A binder for this site on the DUF551 domain-containing protein of an unclassified Caudoviricetes virus has to reconcile two kinds of chemistry. Aromatic and aliphatic side chains offer surface to bury, but they lie among acidic and amide groups that are costly to strip of water unless they find new partners.

Target sequence: MAKLDRAKWPTLAKAFDEYGHSYKFDDMFDAKVRSDSNYVVLCWKIDEDFYEMADLASDGNGNWEMQNDMFDGISLKQWKSLKITPQCDWFTYDGDGN

Starting nanobody (VHH) sequence: QVQLQESGGGLVQPGGSLRLSCAASGFFSGLYILSWVRQAPGEGREWVSYIRGLDGKTYYADSVKGRFTIARDNVKNTLYLLMDSLKSDDTAVYYCARGKFRFDPGLELSELDVWGQGTQVTVSS

Co-folded model of the target and the binder:
């Protein structure tokens, strides 16, 4: 787990800050990044064992949009348990026809 | 703007199978759930199944466990409900709906913010 560096993610950081949240990009606790680097979940520590999340998606051209406006109220254990499914692997049933 | 559109409802005999589809457009978030909710004639709405966007974890109401399967096709951005071993009390309008991400099992319908129009499933001999 590692928080994201503004220097390596400048368009993401700019988009998040322009959205106007009370939490700042540079103060994130941790982040999860999808394998294609076009989807991130950012996490802030608010209090002991109380974290908040937000997610953003990219069109692949450096344009980032907020997808969910702050998801509230998770524990550290819950945060650590989350895995981002690769976009191509979200679908788990085999084609049983039409 | 997020839109959900169901299809695949119809008339089937008891013991039969049916696949419902829900085409989703206008969102890419993993911090939502996608769900199926049904409403039988004269009854309130009840949740049937939901899938978490972020990790694909699935949940089922006790009344459908082992008979229904929720699945998602990321390429088509489509949610499915595969219904097997259908019974007469599965007769209902089935809705696709989106809600905020959850860690706890169960679902409060008031947490669902986008709804489809519904598709009728009728199980009759």
């Amino acid at each position: 787990m590692a928080k994201l560096d503004r220097a390596k993610w400048p368009t993401l950081a700019k988009a998040f800050d322009e959205y106007g949240h009370s939490y700042k990009f540079d103060d994130m606790f941790d982040a999860k990044v999808r394998s294609d680097s076009n989807y991130v979940v950012l996490c802030w520590k608010i209090d002991e064992d109380f974290y908040e999340m937000a997610d953003l998606a990219s069109d692949g051209n450096g344009n980032w949009e907020m997808q969910n406006d702050m998801f509230d109220g998770i524990s550290l254990k819950q945060w650590k348990s989350l895995k981002i499914t690769p976009q191509c692997d979200w679908f788990t049933y085999d084609g049983d026809g039409n | 703007q997020v839109q959900l559109q169901e299809s695949g409802g119809g008339l089937v005999q008891p013991g039969g199978s049916l696949r419902l589809s829900c085409a989703a457009s206008g969102f890419f978030s993993g911090l939502y759930i996608l769900s199926w909710v049904r409403q039988a004639p004269g009854e309130g709405r009840e949740w049937v199944s939901y899938i978490r966007g972020l990790d694909g974890k699935t949940y089922y109401a006790d009344s459908v466990k082992g008979r229904f399967t929720i699945a998602r096709d990321n390429v088509k951005n489509t949610l499915y409900l595969l219904m097997d071993s259908l019974k007469s009390d599965d007769t209902a309008v089935y809705y696709c709906a989106r809600g905020k991400f959850r860690f706890d099992p169960g679902l409060e319908l008031s947490e669902l913010d986008v709804w489809g129009q519904g598709t009728q499933v009728t199980v009759s001999s």

Every structure and effect described here rests on computational prediction, with nothing measured. Residues are numbered sequentially along each chain, without an antibody numbering scheme. Each step makes one substitution in the template, meaning the best design so far, and is compared with it.

## Step 1: F103R

F103, in the binder's CDR3, rests against target I74, Q78 and L82. As for F103R, the binder ends up binding worse in the prediction, and the template stays. The variant cannot be placed reliably on the target. A charged side chain is probably a poorer partner than a phenyl ring for this largely aliphatic patch.

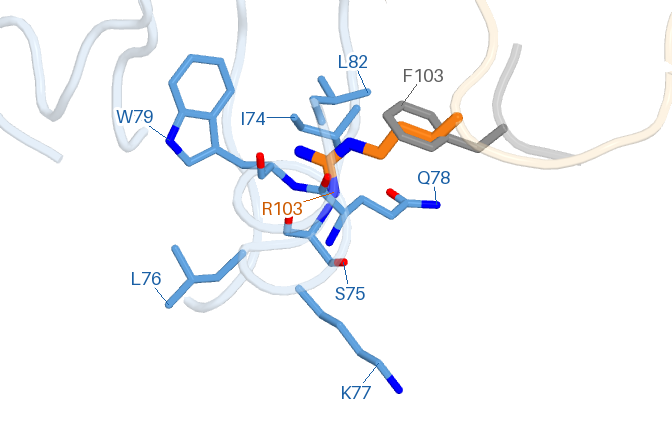
F103R is overlaid on the template's pose near target I74, Q78 and L82, with the old side chain gray, the new one orange and target residues blue. Here and below, any dashes link polar atoms that lie close in one sampled model; the description keeps to bonds found in a majority of the models.

## Step 2: G56K

G56 in CDR2 only grazes target T85. G56K is a predicted loss for binding and is dropped. No dependable pose emerges, and so slight a contact explains little. The loop may need glycine's backbone freedom, or it may lack room for lysine.

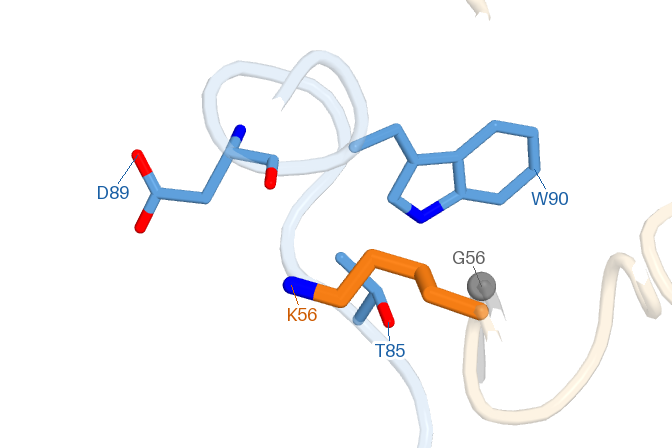
G56K is overlaid on the template's pose beside target T85, D89 and W90.

## Step 3: R52P

R52, also in CDR2, makes marginal contact with target L82. If R52P is made, binding to the target is likely to be far poorer, so arginine stays. The variant's placement is uncertain. Proline removes a backbone NH and restricts the chain, which could distort CDR2 and displace the neighbors that do reach the target.

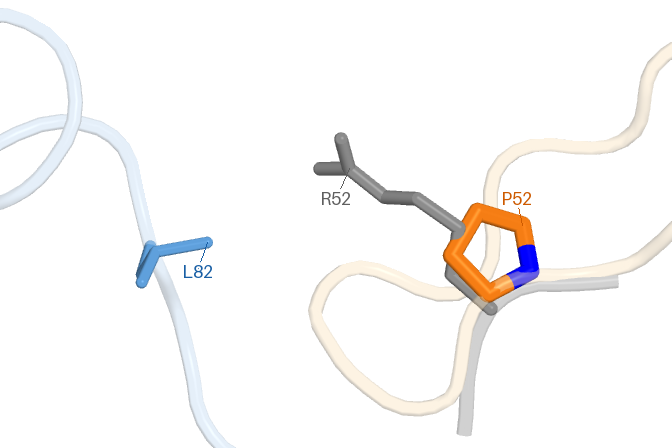
R52P is overlaid on the template's pose next to target L82.

## Step 4: F103E

This substitution puts an acid in place of the CDR3 ring that covers target I74, Q78 and L82. In the F103E variant, the binder's predicted hold on the target is much weaker, and phenylalanine is retained. There is no trustworthy pose to inspect. Since both signs of charge do poorly, the likely cost is lost nonpolar packing, and the target's net negative charge may further penalize glutamate.

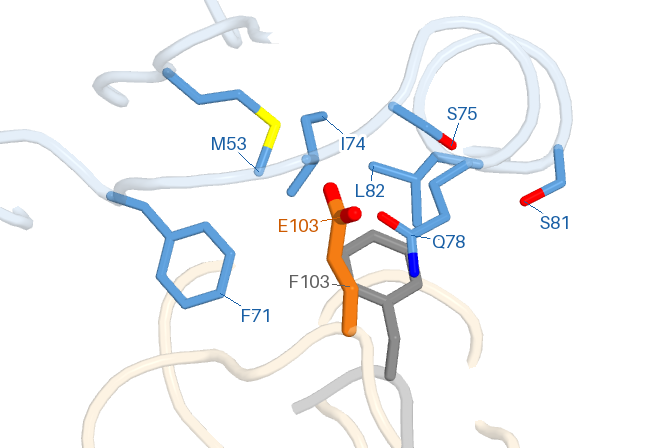
F103E is overlaid on the template's pose among target F71, I74, Q78 and L82.

## Step 5: F28K

F28 in CDR1 just brushes target Q67 and W90. As for F28K, the binder ends up with better predicted binding, and this variant becomes the template.

K28 lies against target A57 and D89, while binder F101 loses its contact with target F71. A flexible, positive side chain plausibly suits this acidic neighborhood better than a ring that buries little, although the modelled contact with D89 is packing and not a salt bridge.

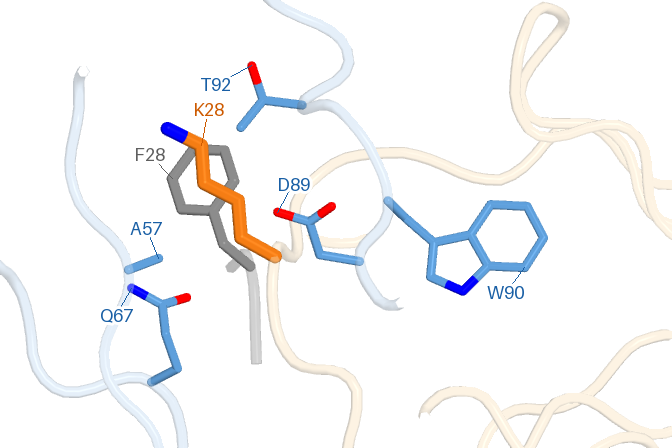
F28K is shown with target A57, Q67, D89 and W90.

## Step 6: K28Y

The new CDR1 lysine, which touches target A57 and D89, is exchanged for tyrosine. K28Y is a large computed loss for binding, so lysine remains. The variant has no well-defined binding mode. Both aromatic residues rank below lysine here, suggesting that charge or flexibility is worth more than ring surface.

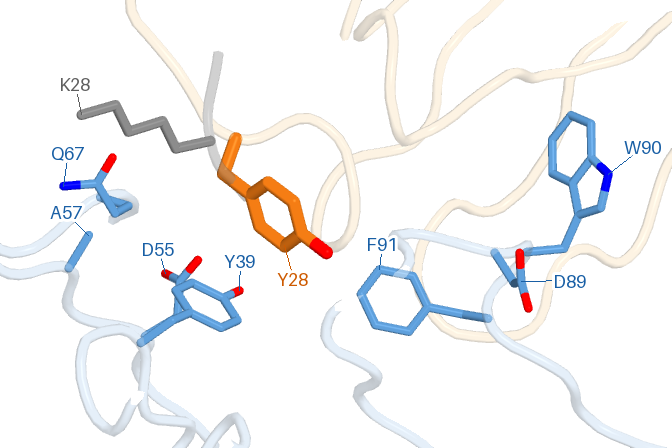
K28Y is shown with target A57, D89, W90 and F91.

## Step 7: L34M

L34, at the end of CDR1, leans on target W90. If L34M is made, binding is expected to be far poorer, and the substitution is set aside. Without a reliable pose, contacts cannot explain so large an effect from so mild a change. One possibility is that a branched side chain supports the base of the loop better than flexible methionine does.

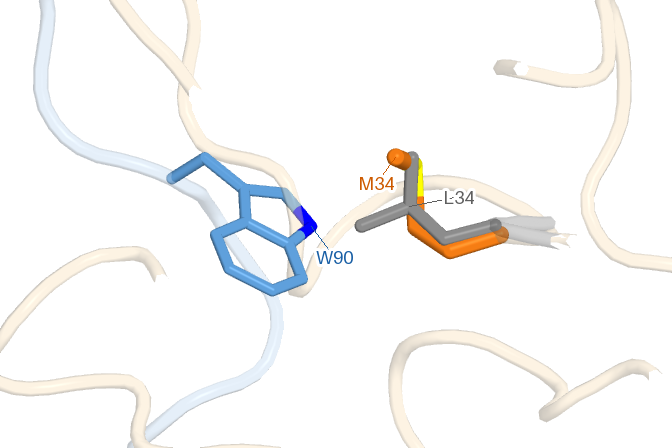
L34M is overlaid on the template's pose beside target W90.

## Step 8: G30F

G30 in CDR1 hydrogen-bonds through its backbone to target Y39 and D55. In the G30F variant, the modelled hold on the target is much weaker, and the template is unchanged. The arrangement of the complex is unresolved. A broad, rigid ring may be hard to fit while those backbone bonds stay aligned.

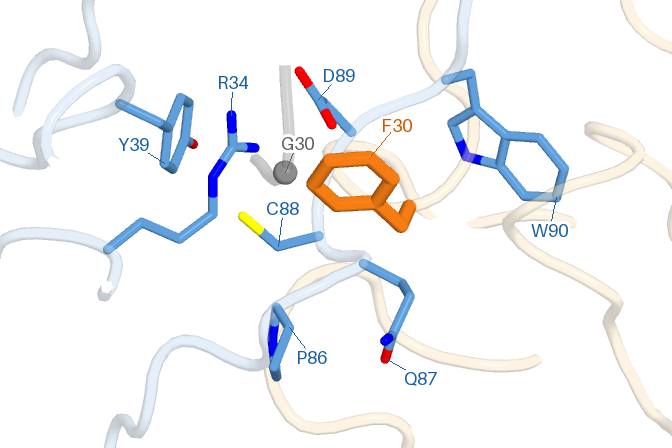
G30F is overlaid on the template's pose near target R34, Y39, C88 and W90.

## Step 9: S29Y

S29, its CDR1 neighbor, forms a hydrogen bond with target D55. As for S29Y, the binder is predicted to end up binding worse, so serine is kept. No convincing pose is available. Tyrosine also carries a hydroxyl, but holds it much farther from the backbone, probably too far to reproduce serine's bond.

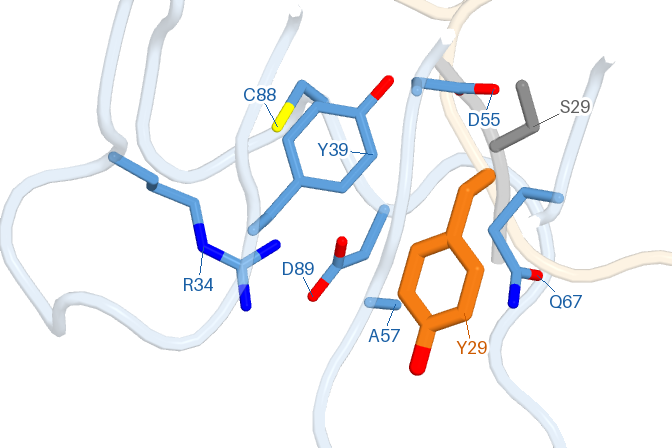
S29Y is shown with target Y39, D55, A57 and Q67.

## Step 10: G53L

G53 in CDR2 sits at the fringe of target T85, Q87 and C88. G53L is a predicted gain for binding, and the template now carries F28K + G53L.

L53 meets target F91 and the binder repositions. In its framework, N74 gives up a hydrogen bond to the backbone of target Q87, and N77 loses contact with target F91. Leucine is plausibly a better partner than asparagine for that ring, though its contribution cannot be separated from the change in pose.

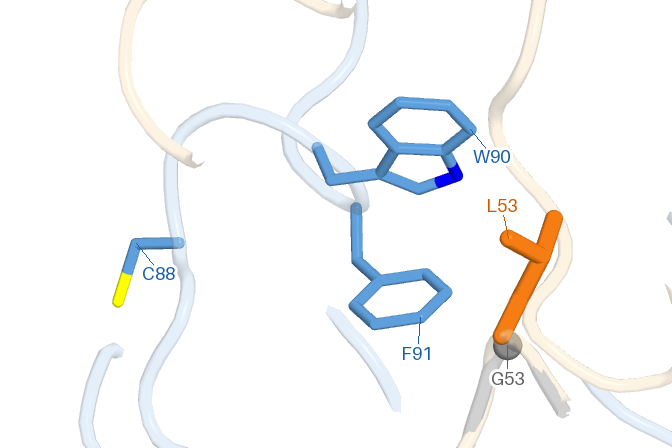
G53L is shown with target C88, W90 and F91.

## Step 11: L54W

L54 in CDR2 nestles among target Y39, L82 and I84, and shares a backbone-to-backbone hydrogen bond with target T85. If L54W is made, binding is likely to be far poorer, so leucine stays.

W54 keeps target L82 and a hydrogen bond from its own backbone to T85, but leaves Y39 and I84. The pose moves: binder S29 gains contact with target Y39, and binder L31 trades target N68 for V41 and F71. Binder G30 also loses its bond to target Y39. The indole seems too large for the space leucine fills, and the added contacts apparently do not compensate.

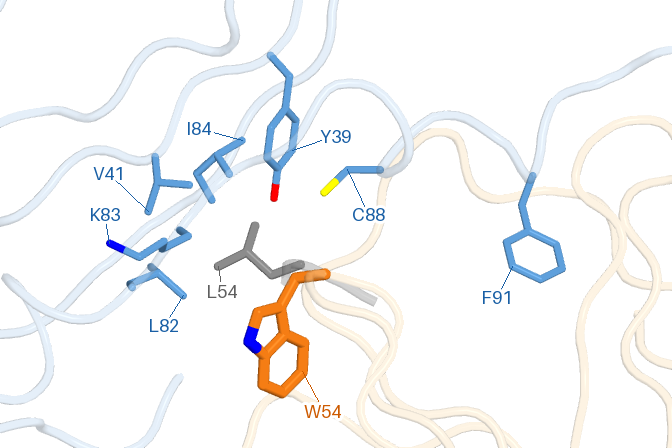
L54W is shown with target Y39, V41, L82 and I84.

## Step 12: L31G

L31 in CDR1 lies across target M53, D55 and N68, with a backbone hydrogen bond to N68. In the L31G variant, the binder's computed hold is much weaker, and leucine is retained. The variant cannot be positioned with confidence. Removing the side chain probably leaves a gap over the target's strands and loosens the loop as well.

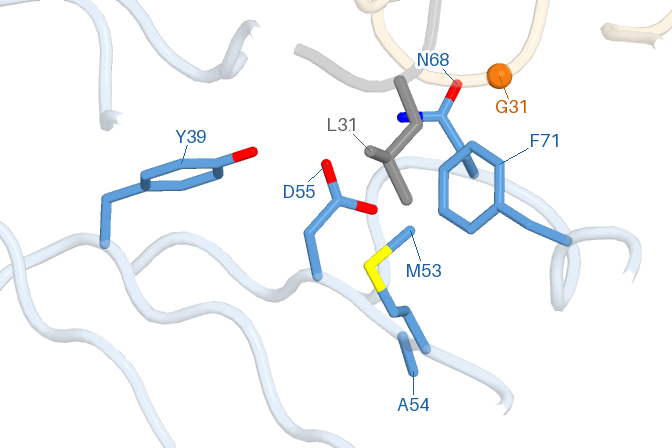
L31G is shown with target M53, D55, N68 and F71.

## Step 13: L34V

The CDR1 leucine that contacts target W90 is shortened to valine. As for L34V, the binder is expected to end up binding about as well as before, and the template keeps leucine.

V34 scarcely reaches W90, while other contacts appear: binder L54 with target F91, binder N74 with target C88, and a backbone hydrogen bond from binder D73 to target W90. These may offset the lost packing. Alternatively, given the methionine result, a branched shape may matter more here than reaching the target.

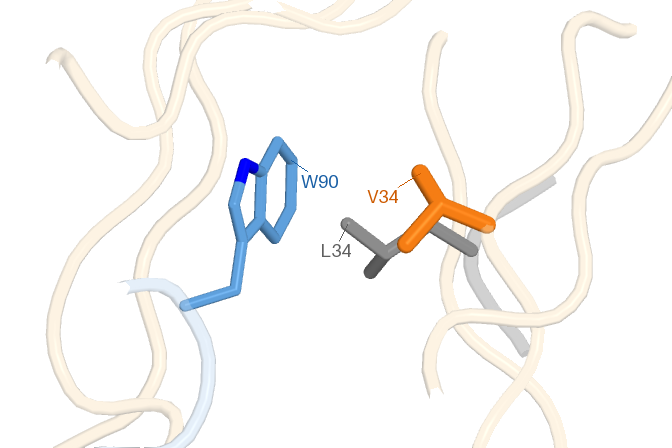
L34V is shown with target W90.

## Step 14: G30L

Binder G30 has no side chain and engages target Y39 and D55 through backbone hydrogen bonds. G30L is a gain for predicted binding and joins F28K + G53L in the template.

The pose adjusts, and L30 preserves both bonds while laying its side chain against Y39. The benefit likely comes from adding nonpolar contact without sacrificing polar ones. Leucine may fit where the flat phenylalanine ring does not, but G30F belongs to a template without L53, so shape is not the only difference.

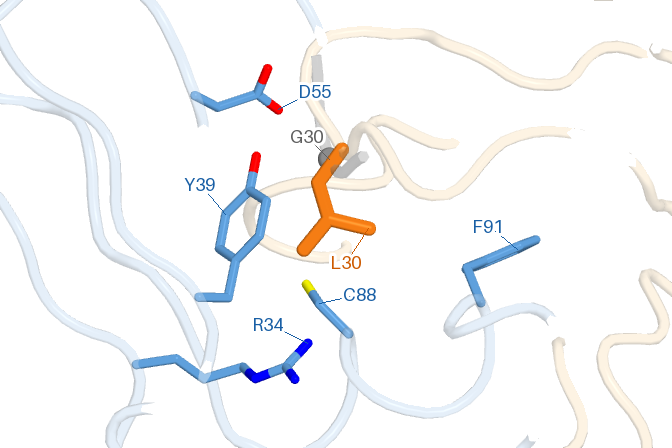
G30L is shown with target R34, Y39, D55 and F91.

## Step 15: D55T

The binder's own D55, in CDR2, has only glancing contact with target K83 and T85. If D55T is made, binding is predicted to be far poorer, so aspartate remains. No reliable pose results, and the old contacts do not account for the size of the loss. Aspartate may stabilize the CDR2 turn or feel a longer-range attraction to target K83.

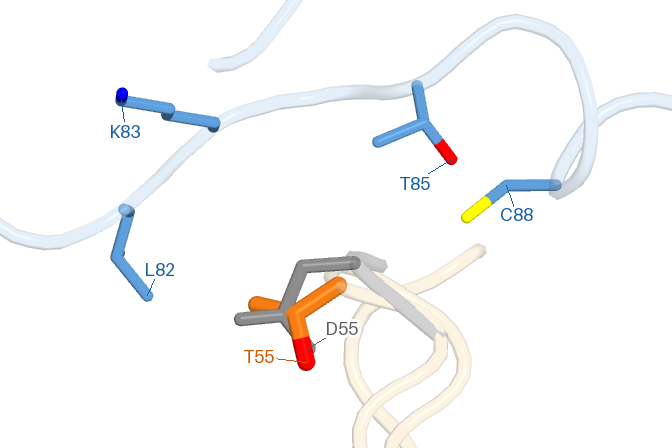
Binder D55T is overlaid on the template's pose near target L82, K83 and T85.

## Step 16: S29I

In the current template, binder S29 hydrogen-bonds to target D55 and also touches target Q67. In the S29I variant, the predicted hold on the target is much weaker, and serine stays. The binder's position is left in doubt. Isoleucine has no hydroxyl and would presumably press a branched hydrocarbon against a carboxylate that needs a polar partner.

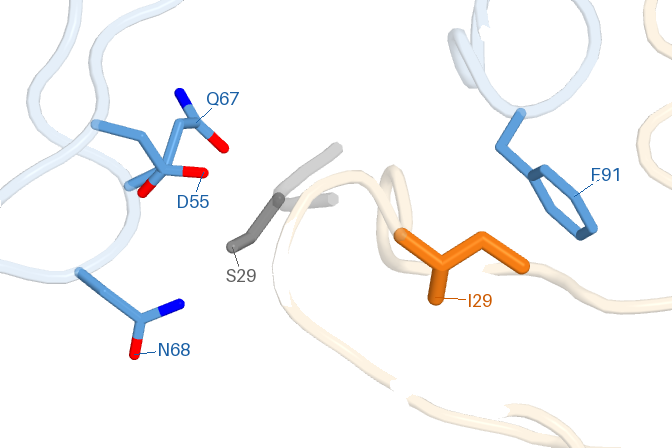
S29I is overlaid on the template's pose beside target D55, Q67 and N68.

## Step 17: S29Y

Tyrosine again replaces the serine that contacts target D55 and Q67, now with L30 and L53 in the binder. S29Y is a large predicted loss for binding in this setting and is not carried forward.

Y29 spreads over target D55, A57, E65, M66 and Q67. Binder Y32 gains packing and a hydrogen bond with target Q67, and binder F103 reaches target M53. Yet the hydrogen bond from position 29 to D55 is gone. All the substitutions here suggest that a small, well-placed donor outweighs broader contact.

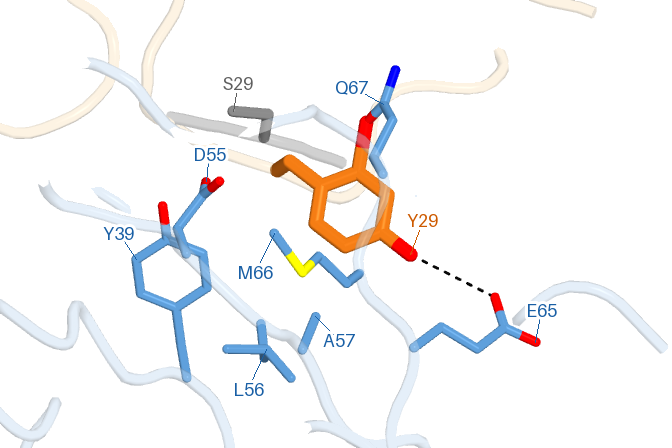
S29Y is shown with target D55, A57, E65, M66 and Q67.

## Step 18: F103R

F103 in CDR3 still covers target I74, Q78 and L82, and arginine now replaces it in the updated template. As for F103R, the binder again ends up with worse predicted binding, so phenylalanine stays.

R103 keeps target I74 and Q78 and adds a backbone hydrogen bond to Q78, but loses L82. In the altered pose, binder L31, L53 and D55 pick up target A54, W90 and L82, respectively. Arginine's methylene groups seem to replace only part of the ring's nonpolar surface.

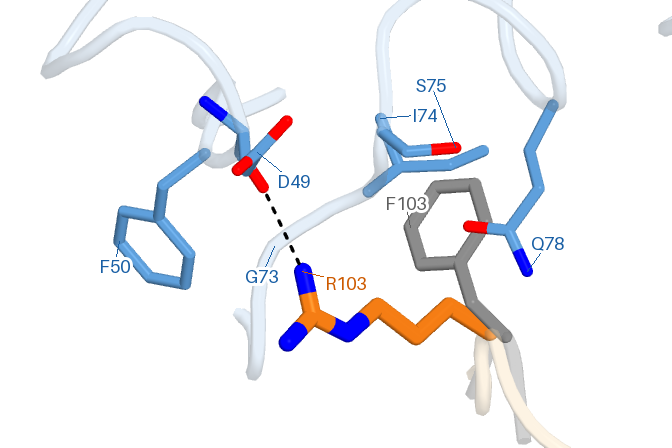
F103R is shown near target I74, S75 and Q78, with the template laid onto the variant's pose.

## The resulting design and the site's preferences

The best design in the series is F28K + G30L + G53L. Its predicted binding is far better than that of the starting sequence, and its interface is modelled with moderate confidence.

Final sequence: QVQLQESGGGLVQPGGSLRLSCAASGFKSLLYILSWVRQAPGEGREWVSYIRLLDGKTYYADSVKGRFTIARDNVKNTLYLLMDSLKSDDTAVYYCARGKFRFDPGLELSELDVWGQGTQVTVSS

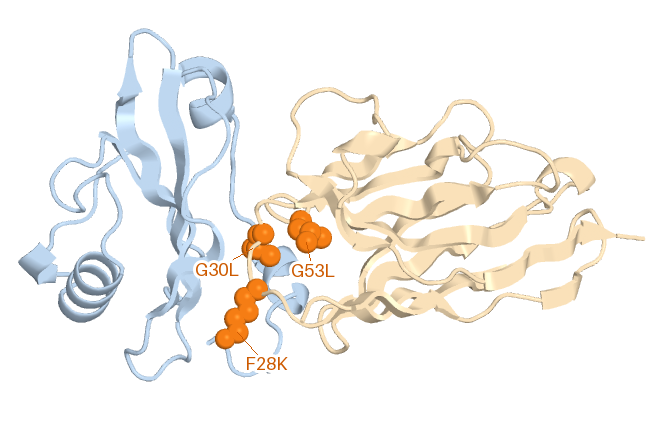
The whole final complex is shown with the target pale blue, the binder pale orange and the side chains that differ from the start as orange spheres.

The predictions favor a CDR1 that matches the mixed chemistry of the target's strands. Position 28 does better as lysine than as an aromatic, though of its contacts with target A57 and D89 only A57 persists in the final model. Position 29 favors a small hydroxyl directed at target D55. Leucine at 30 covers target Y39 while its backbone bonds to Y39 and D55, and leucine at 31 covers target M53 and D55.

In CDR2, the preference is for medium-sized aliphatic side chains. L54 fits against target L82 and I84. Leucine is also favored over glycine at 53, although its role may be indirect, since the final model shows framework R72 as the partner of target F91. In CDR3, F103 supplies a ring for target I74, Q78 and L82. Binder F101 meets target F71 and L82, and binder K100 forms a salt bridge with target D72, but no substitution tests these two residues or R72.

The predictions argue against charge at binder position 103, bulky residues at 29, phenylalanine at 30, glycine at 31 and tryptophan at 54. They also favor keeping leucine or valine at 34 and preserving the binder's R52, D55 and G56, where light contact with the target does not mean freedom to substitute. Added nonpolar surface is most promising where it fits the available space and leaves the CDR1 hydrogen bonds to target Y39 and D55 intact.